Client: The target is the Tetracyclin repressor SlmA-like C-terminal domain-containing protein from Actinomycetes.

Target sequence: MRGSGRMAALQLIEAIDQHGAERVSQVRDVLVRHPDVRVQDLDVAAELVVGTVELNTHKLMATPHPVQVERVEKELVAMITRYLHGDR

Starting minibinder: STALVVGLMLQFMKGFIDQLPPEQAVAPLEELNKLVDIHNKIIATDDPVVERELEDEFARSLEKFVETFIEQRNA

Backbone model:
């Protein structure tokens, strides 16, 4: 399996259909495998990451005026990365 | 972490498309598949310059996807 960590992220796109607990569990498994992750409670971190992405994706998809989509995406990635790496 | 966040976004966006009637889902799904292709290229590359270029392409293409979905939902 080439690029195992990257393939695990790809499999999240294709394996999860609509069960929120299952999605959180798969995110937790990704976080456990990445040594750069510095959060202490991985279950809580997985819940926060999934919920934050879900909320912000919903806002992008529901707005009648989808402006700054590119900037929102980039800032969301940066915010979550900082949280996971411990840059508080 | 980009791959994780983008992967989750794509999953949630697919979930919104799944709520559309099948005929309204065709165009948004085509746009989503383009985003998935860009994401897969990001995952596959080892070159940080290429990775940055693909991430910029992804972000620009995301706006197109959102516009397409909203047009179909409102149709």
């Amino acid at each position: 399996m080439r690029g195992s960590g990257r393939m695990a992220a790809l499999q999240l796109i294709e394996a999860i259909d609509q069960h929120g607990a299952e999605r959180v569990s798969q995110v937790r498994d990704v976080l456990v495998r990445h040594p750069d992750v510095r959060v202490q409670d991985l279950d809580v971190a997985a819940e926060l990451v999934v919920g934050t992405v879900e909320l912000n994706t919903h806002k992008l998809m529901a707005t009648p005026h989808p402006v700054q989509v590119e900037r929102v995406e980039k800032e969301l990635v940066a915010m979550i990365t900082r949280y996971l790496h411990g840059d508080r | 972490s980009t791959a994780l966040v983008v992967g989750l976004m794509l999953q949630f966006m697919k979930g919104f498309i799944d709520q559309l009637p099948p005929e309204q889902a065709v165009a948004p799904l085509e746009e989503l598949n383009k985003l998935v292709d860009i994401h897969n290229k990001i995952i596959a590359t080892d070159d940080p310059v290429v990775e940055r270029e693909l991430e910029d392409e992804f972000a620009r293409s995301l706006e197109k996807f959102v516009e397409t979905f909203i047009e179909q939902r409102n149709a």

Consultant: The structures and binding effects here are all computed predictions, not measurements.

Client: The first round changes binder phenylalanine 69 to asparagine in helix 3, where the ring rests on target Met61. What is the expected effect on binding?

Consultant: It is expected to diminish binding, so the start remains the working design. Asn69 still touches Met61 and hydrogen-bonds to its backbone, but binder Phe16 loses contact with target His58. The new bond probably cannot replace a broad ring against methionine.

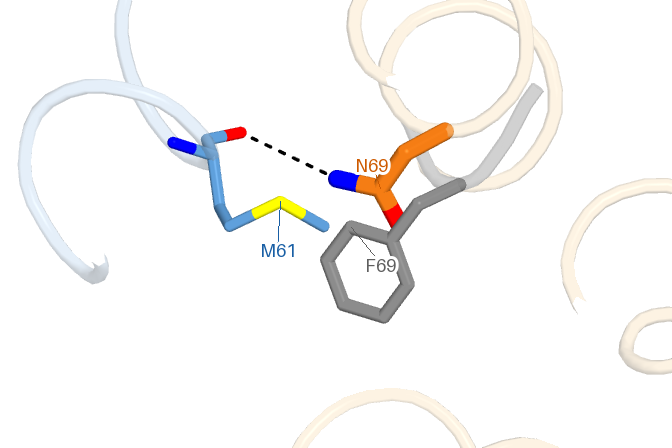
Phenylalanine 69 to asparagine beside target Met61, with the old side chain gray, the new one orange and the target blue. Here and below, any dashes link polar atoms that lie close in one sampled model; the description keeps to bonds found in a majority of the models.

Client: Binder Ile43, in helix 2, has no steady target contact. In the model, does isoleucine 43 to valine tighten or loosen the complex?

Consultant: Neither; modelled binding is about the same, and Ile43 stays. Valine finds no lasting partner either, so trimming a carbon here probably costs the interface nothing.

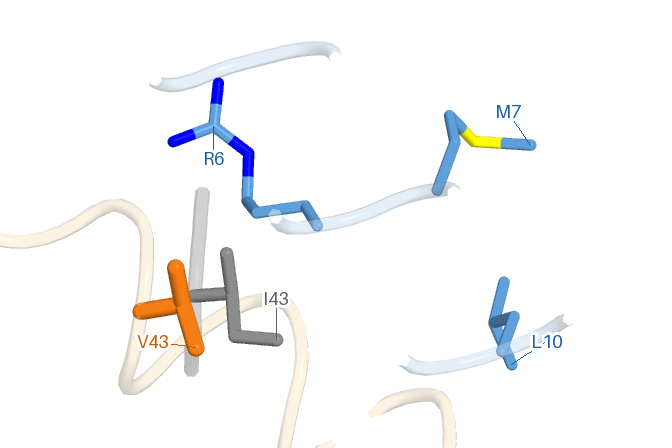
Isoleucine 43 to valine, with target Arg6, Met7 and Leu10.

Client: Binder Gln11, in helix 1, hydrogen-bonds to target Arg23. Summarise the binding consequence of glutamine 11 to asparagine.

Consultant: Essentially unaltered predicted binding, so the edit is dropped. Asn11 keeps the bond and touches target Ile16, while binder Phe16 gains contact with target Thr57. Either amide seems able to serve the arginine.

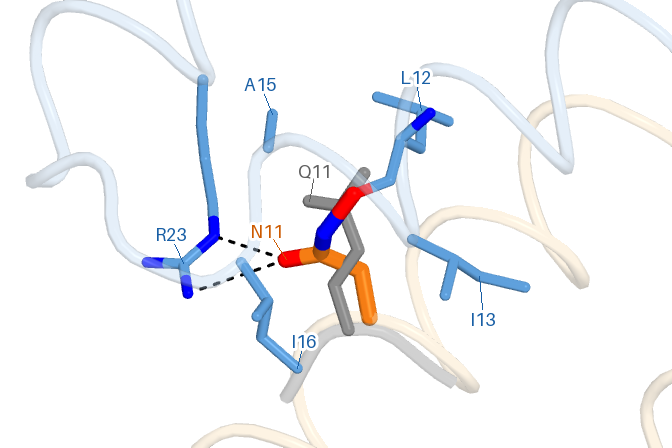
Glutamine 11 to asparagine, with target residues including Ile16 and Arg23.

Client: Binder Glu67, in helix 3, grazes target Pro66. Would glutamate 67 to histidine bind any differently from the working design?

Consultant: No, essentially no differently in the prediction, and Glu67 stays. The histidine ring settles against Pro66, but that contact may be too peripheral to matter.

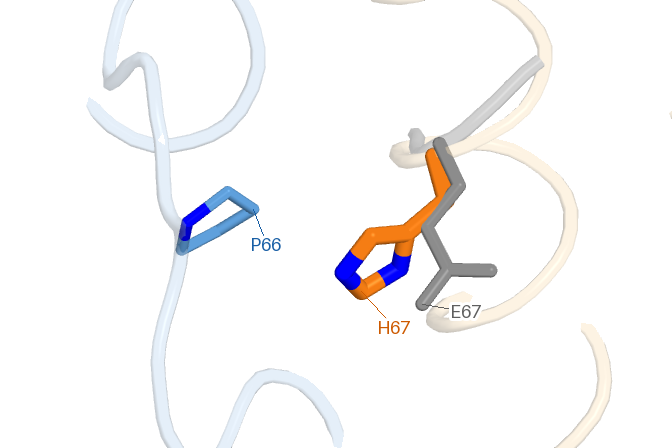
Glutamate 67 to histidine beside target Pro66.

Client: This round returns to the binder ring lying on target Met61. Would you expect phenylalanine 69 to tyrosine to help engagement?

Consultant: Yes, it is predicted to help, and Tyr69 enters the working design. It lies on Met61 as phenylalanine does, so the contacts don't explain the gain. Unlike asparagine, it preserves the aromatic surface, and its hydroxyl may suit a partly exposed position.

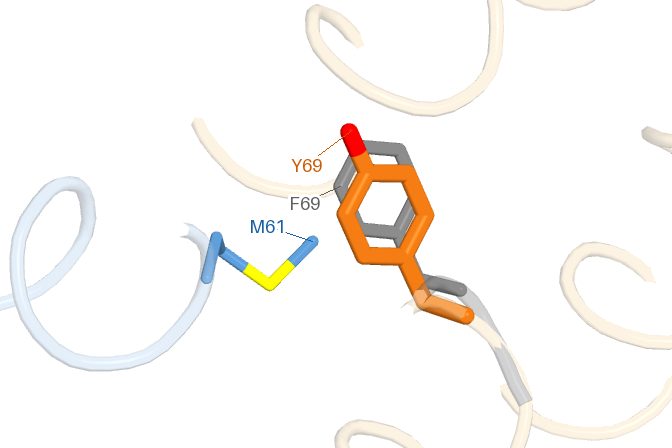
Phenylalanine 69 to tyrosine beside target Met61.

Client: Binder Asp46 sits in a loop without a consistent target partner. Tell me whether aspartate 46 to glutamate leaves binding better or worse.

Consultant: Neither; computed binding looks about equal, so Asp46 remains. Glutamate carries the same charge slightly farther out and still makes no steady contact.

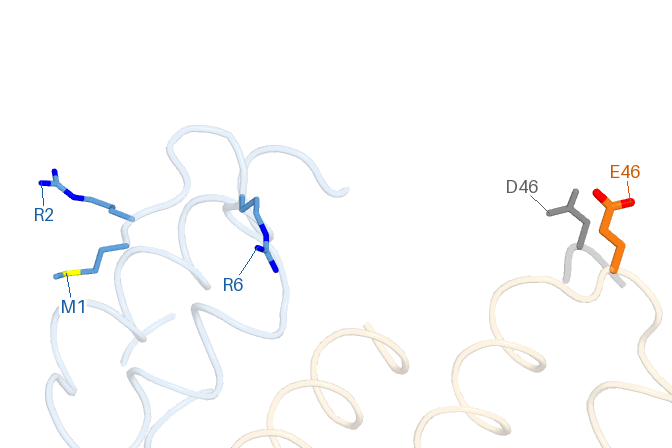
Aspartate 46 to glutamate, with target Met1, Arg2 and Arg6.

Client: Binder Phe12, in helix 1, nestles among target Arg23, Val53, Glu54 and Thr57. Briefly, what should I expect from phenylalanine 12 to tryptophan?

Consultant: It is expected to diminish binding greatly, and Phe12 stays. The variant cannot be placed reliably on the target, so its contacts are unknown. My inference is that a site fitted around a single ring cannot take the larger indole.

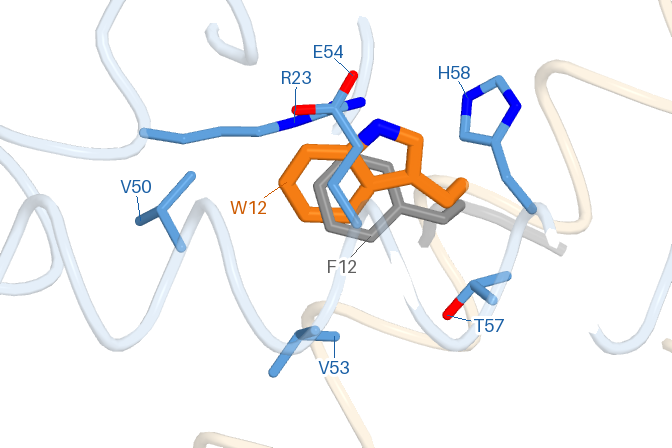
Phenylalanine 12 to tryptophan, with target residues including Arg23, Val53, Glu54 and Thr57.

Client: Binder Lys14, also in helix 1, makes no lasting target contact. Does lysine 14 to glutamine tighten or loosen the modelled complex?

Consultant: Neither; predicted binding hardly moves, and the edit is left behind. Gln14 is likewise unengaged, suggesting that the positive charge here matters little to the target.

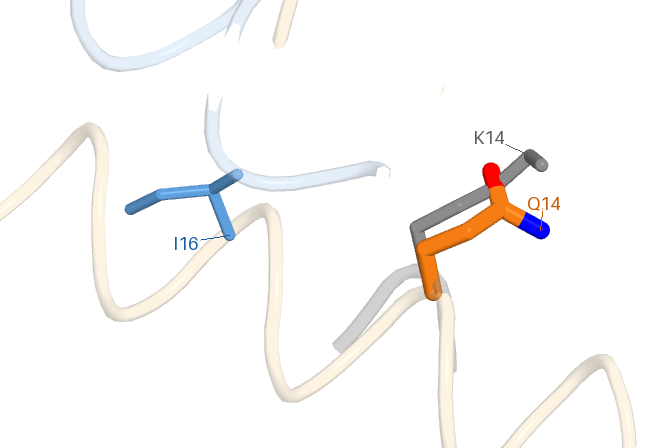
Lysine 14 to glutamine, with target Ile16.

Client: Binder Ser1, in the opening loop, touches target Thr81 and hydrogen-bonds to target His85. How would you sum up serine 1 to asparagine?

Consultant: Reduced binding in the model, so Ser1 is retained. Asn1 preserves the His85 bond but leans on target Leu84 instead of Thr81. A larger polar amide may be poorly matched to that hydrophobic neighbour.

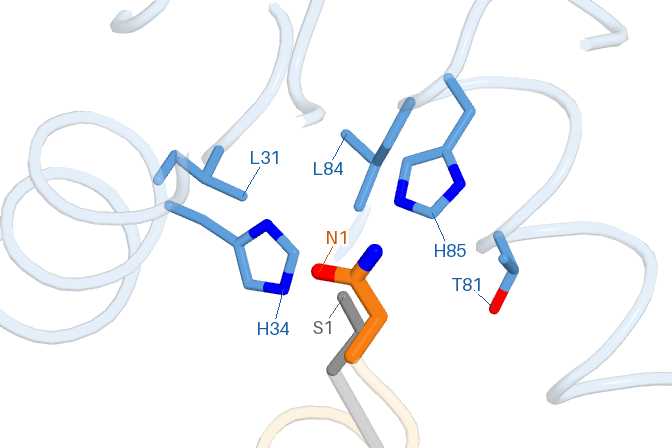
Serine 1 to asparagine, with target residues including Thr81, Leu84 and His85.

Client: Binder Ala3, early in helix 1, has no regular target partner. Would alanine 3 to tyrosine make any difference to binding?

Consultant: No, essentially none is predicted, and Ala3 stays. Tyr3 reaches target Ala9, while binder Gln11 and Ile70 pick up target Ile16 and Thr63, respectively. These additions may bury too little surface to count.

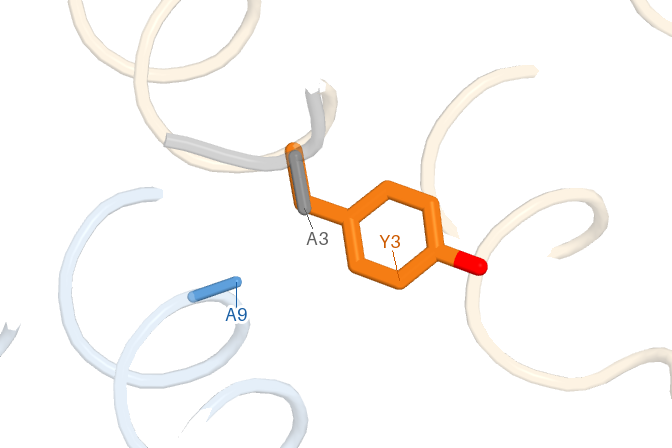
Alanine 3 to tyrosine beside target Ala9.

Client: Binder Val6, in helix 1, only brushes target Glu73 and Val77. Should valine 6 to histidine help the binder engage?

Consultant: Yes, the model says it should, and His6 joins Tyr69 in the working design. It hydrogen-bonds to target Glu73, and binder Gln11 now also rests against target Arg23. The likely benefit is giving the carboxylate a hydrogen-bond donor, which valine cannot supply.

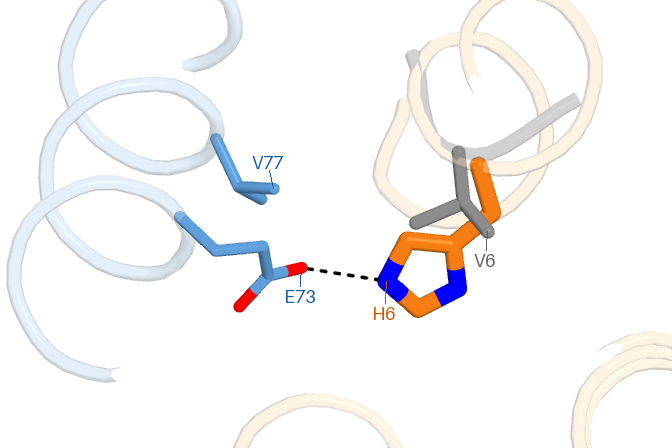
Valine 6 to histidine, with target Glu73 and Val77.

Client: This round pairs valine 5 to phenylalanine with tyrosine 69 to tryptophan. Binder Val5, in helix 1, sits against target Leu76, Val77 and Ile80, and binder Tyr69 against target Met61. Is binding better or worse?

Consultant: Far worse, by prediction, and neither edit is kept. Phe5 adds target Val53 and Glu73 to valine's partners, while Trp69 stays on Met61 and hydrogen-bonds to its backbone. However, binder Thr2, Leu8 and Met9 lose their respective contacts with target Val77, Arg23 and Glu73. Those losses along helix 1 suggest that Phe5 wedges it out of place, but the two edits' effects cannot be separated.

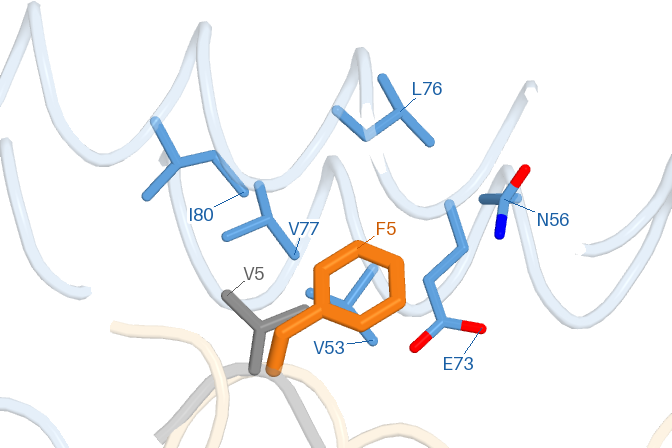
Valine 5 to phenylalanine, with target residues including Val53, Glu73, Leu76, Val77 and Ile80.

Client: Binder Leu8, in helix 1, is surrounded by target Leu12, Arg23, Val27, Val50 and Val53. For my report, what is the expected effect of leucine 8 to tyrosine?

Consultant: It is expected to diminish binding sharply, so Leu8 stays. Tyr8 keeps Arg23, Val27 and Val53 but loses Leu12 and Val50, although binder Gln11 gains target Ile16. A flat ring with a polar tip probably fits this valine-lined hollow less well than branched leucine.

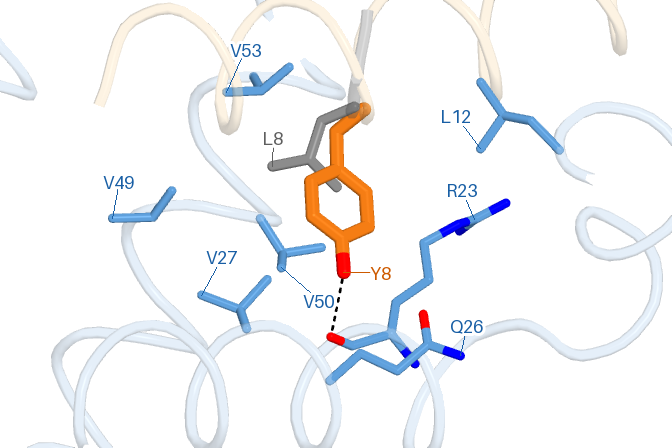
Leucine 8 to tyrosine, with target residues including Leu12, Arg23, Val27, Val50 and Val53.

Client: Next, leucine 4 to phenylalanine comes with leucine 8 to phenylalanine. Binder Leu4 touches target Val27, one helical turn from Leu8 in its hollow. Does the pair tighten or loosen the complex?

Consultant: It loosens the modelled complex greatly, and both leucines stay. Phe4 spreads over target Val27, Val30 and Val49, but Phe8 holds only target Arg23 and Val27. The binder's tip also rearranges: Ser1 leaves target Thr81 and makes a backbone hydrogen bond to target His34, while binder Thr2 touches and hydrogen-bonds to Thr81. Binder Thr2 and Val5 both lose target Val77. The extra bulk may shift the helix, which fits the tyrosine result at position 8, though neither edit can be blamed alone.

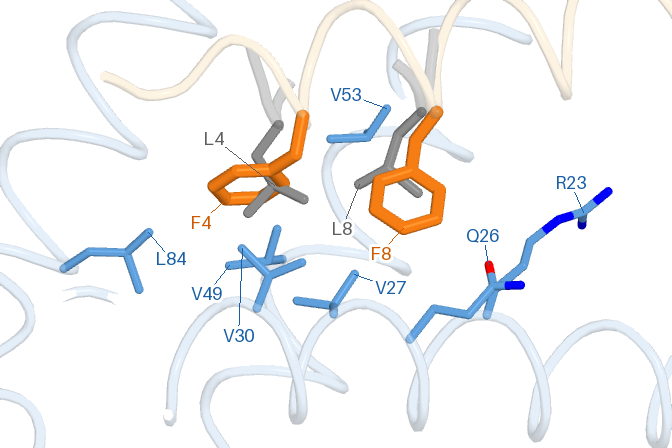
Leucine 4 to phenylalanine and leucine 8 to phenylalanine, with target residues including Arg23, Val27, Val30, Val49 and Val53.

Client: Binder Gly7, in helix 1, skims target Ile13, and binder Arg60, in helix 3, skims target Glu70. Would glycine 7 to isoleucine with arginine 60 to glycine help engagement?

Consultant: No, the pair is predicted to hinder it severely and is discarded. No dependable bound arrangement emerges. Isoleucine could crowd the target where glycine leaves room, or the new glycine could destabilise helix 3; this round cannot distinguish them.

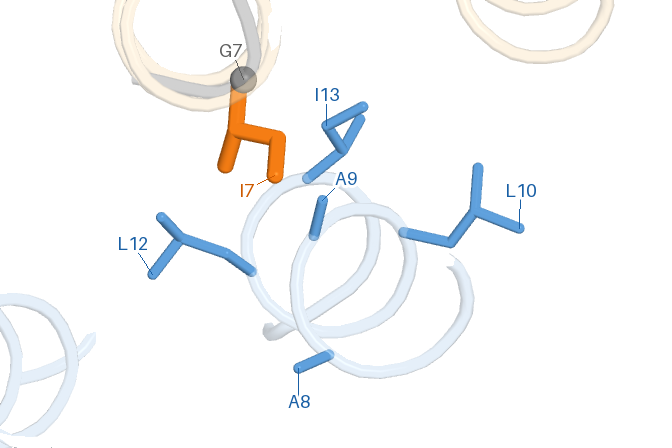
Glycine 7 to isoleucine, laid onto the earlier design's pose, with target residues including Ala9, Leu12 and Ile13.

Client: Binder Gln24, in helix 2, lies away from the target. Does glutamine 24 to asparagine bind better or worse than the working design?

Consultant: Neither; predicted binding is about equal, and Gln24 remains. Asn24 is also out of reach. Binder Gln11 stops resting against target Arg23, which suggests that this packing contributes little.

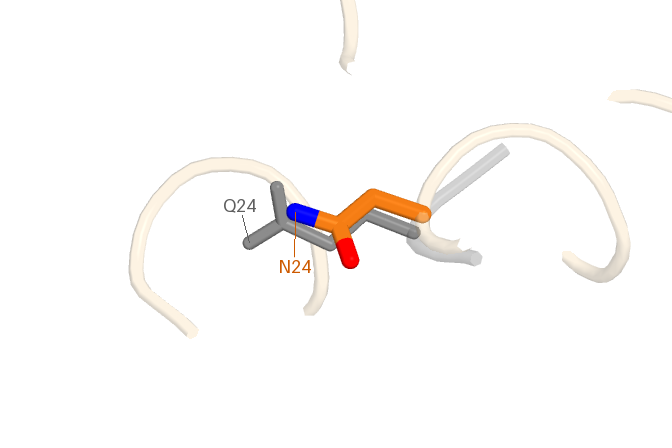
Glutamine 24 to asparagine, with no target residue near enough to draw.

Client: Back at binder Arg60, with its glancing contact to target Glu70, what effect do you expect from arginine 60 to tyrosine?

Consultant: It is expected to have no appreciable effect, so Arg60 stays. Tyr60 meets Glu70 just as lightly, and binder Gln11 again loses its packing against target Arg23. The charge at position 60 seems dispensable, though that doesn't show whether the helix tolerates glycine.

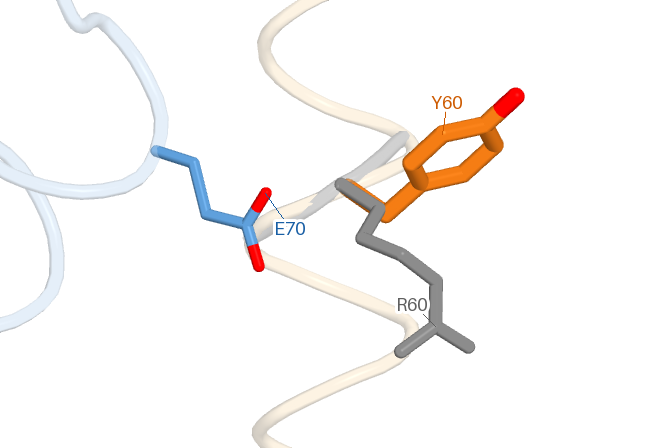
Arginine 60 to tyrosine beside target Glu70.

Client: Binder Glu63, in helix 3, touches target Val69 and lies near the similarly charged target Glu70. Binder Ala75, in the terminal loop, has no stable partner. Summarise glutamate 63 to glutamine together with alanine 75 to glutamine.

Consultant: Enhanced predicted binding, and both edits are carried forward. Gln63 stays against Val69 and hydrogen-bonds to the backbone of target Pro66 and Val69. Gln75 remains unengaged, and binder Met9 loses contact with target Glu73. Trading charge repulsion for hydrogen bonds is a plausible explanation, but neither edit appears alone, so the gain belongs to the pair.

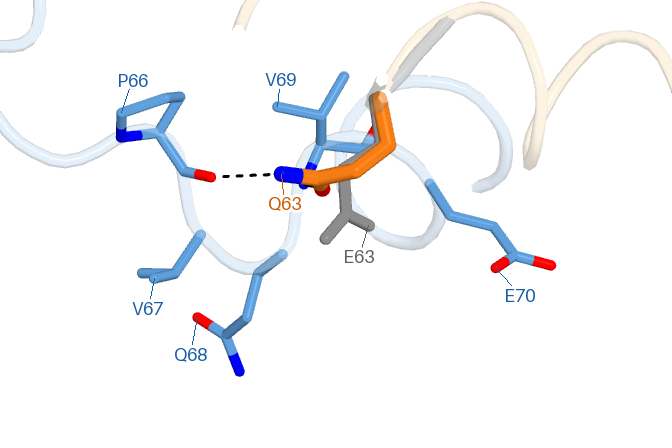
Glutamate 63 to glutamine, with target residues including Pro66, Val69 and Glu70.

Client: Which design comes out best overall?

Consultant: The one carrying His6, Gln63, Tyr69 and Gln75. It is predicted to bind far better than the start, with a confidently modelled interface.

Final sequence: STALVHGLMLQFMKGFIDQLPPEQAVAPLEELNKLVDIHNKIIATDDPVVERELEDEFARSLQKFVETYIEQRNQ

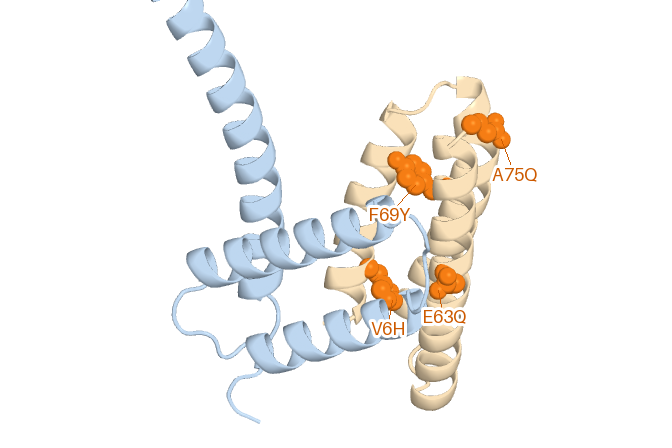
The whole final complex, with the target pale blue, the binder pale orange and side chains that differ from the start as orange spheres.

Client: What does this target want from a binder?

Consultant: The predictions favor closely fitted hydrophobic side chains along binder helix 1. Leu4, Val5 and Leu8 offer aliphatic shapes to the target surface around Val27, Val50, Val53, Val77 and Ile80, while binder Phe12 fits a single ring between target Arg23 and Thr57. Binder Met13, Phe16, Phe65, Tyr69 and Ile70 gather around target Met61, with tyrosine the best residue tried at 69.

Beside that core, they favor matched polar groups: a donor at binder position 6 for target Glu73 and, probably, a neutral amide at 63 near target Glu70. Binder Gln11, Asp56 and Arg73 add polar links to target Arg23, Lys74 and the Met61 backbone, respectively, though the latter two links are untested.

They disfavor tryptophan at binder position 12, tyrosine at 8 and asparagine at 1 or 69. Extra bulk at 4, 5, 7 or 69 beyond the final residues, phenylalanine at 8 and glycine at 60 are suspect only from paired edits. Added contacts alone do not ensure better predicted binding, so preserve the core's fit and match the polar chemistry around it.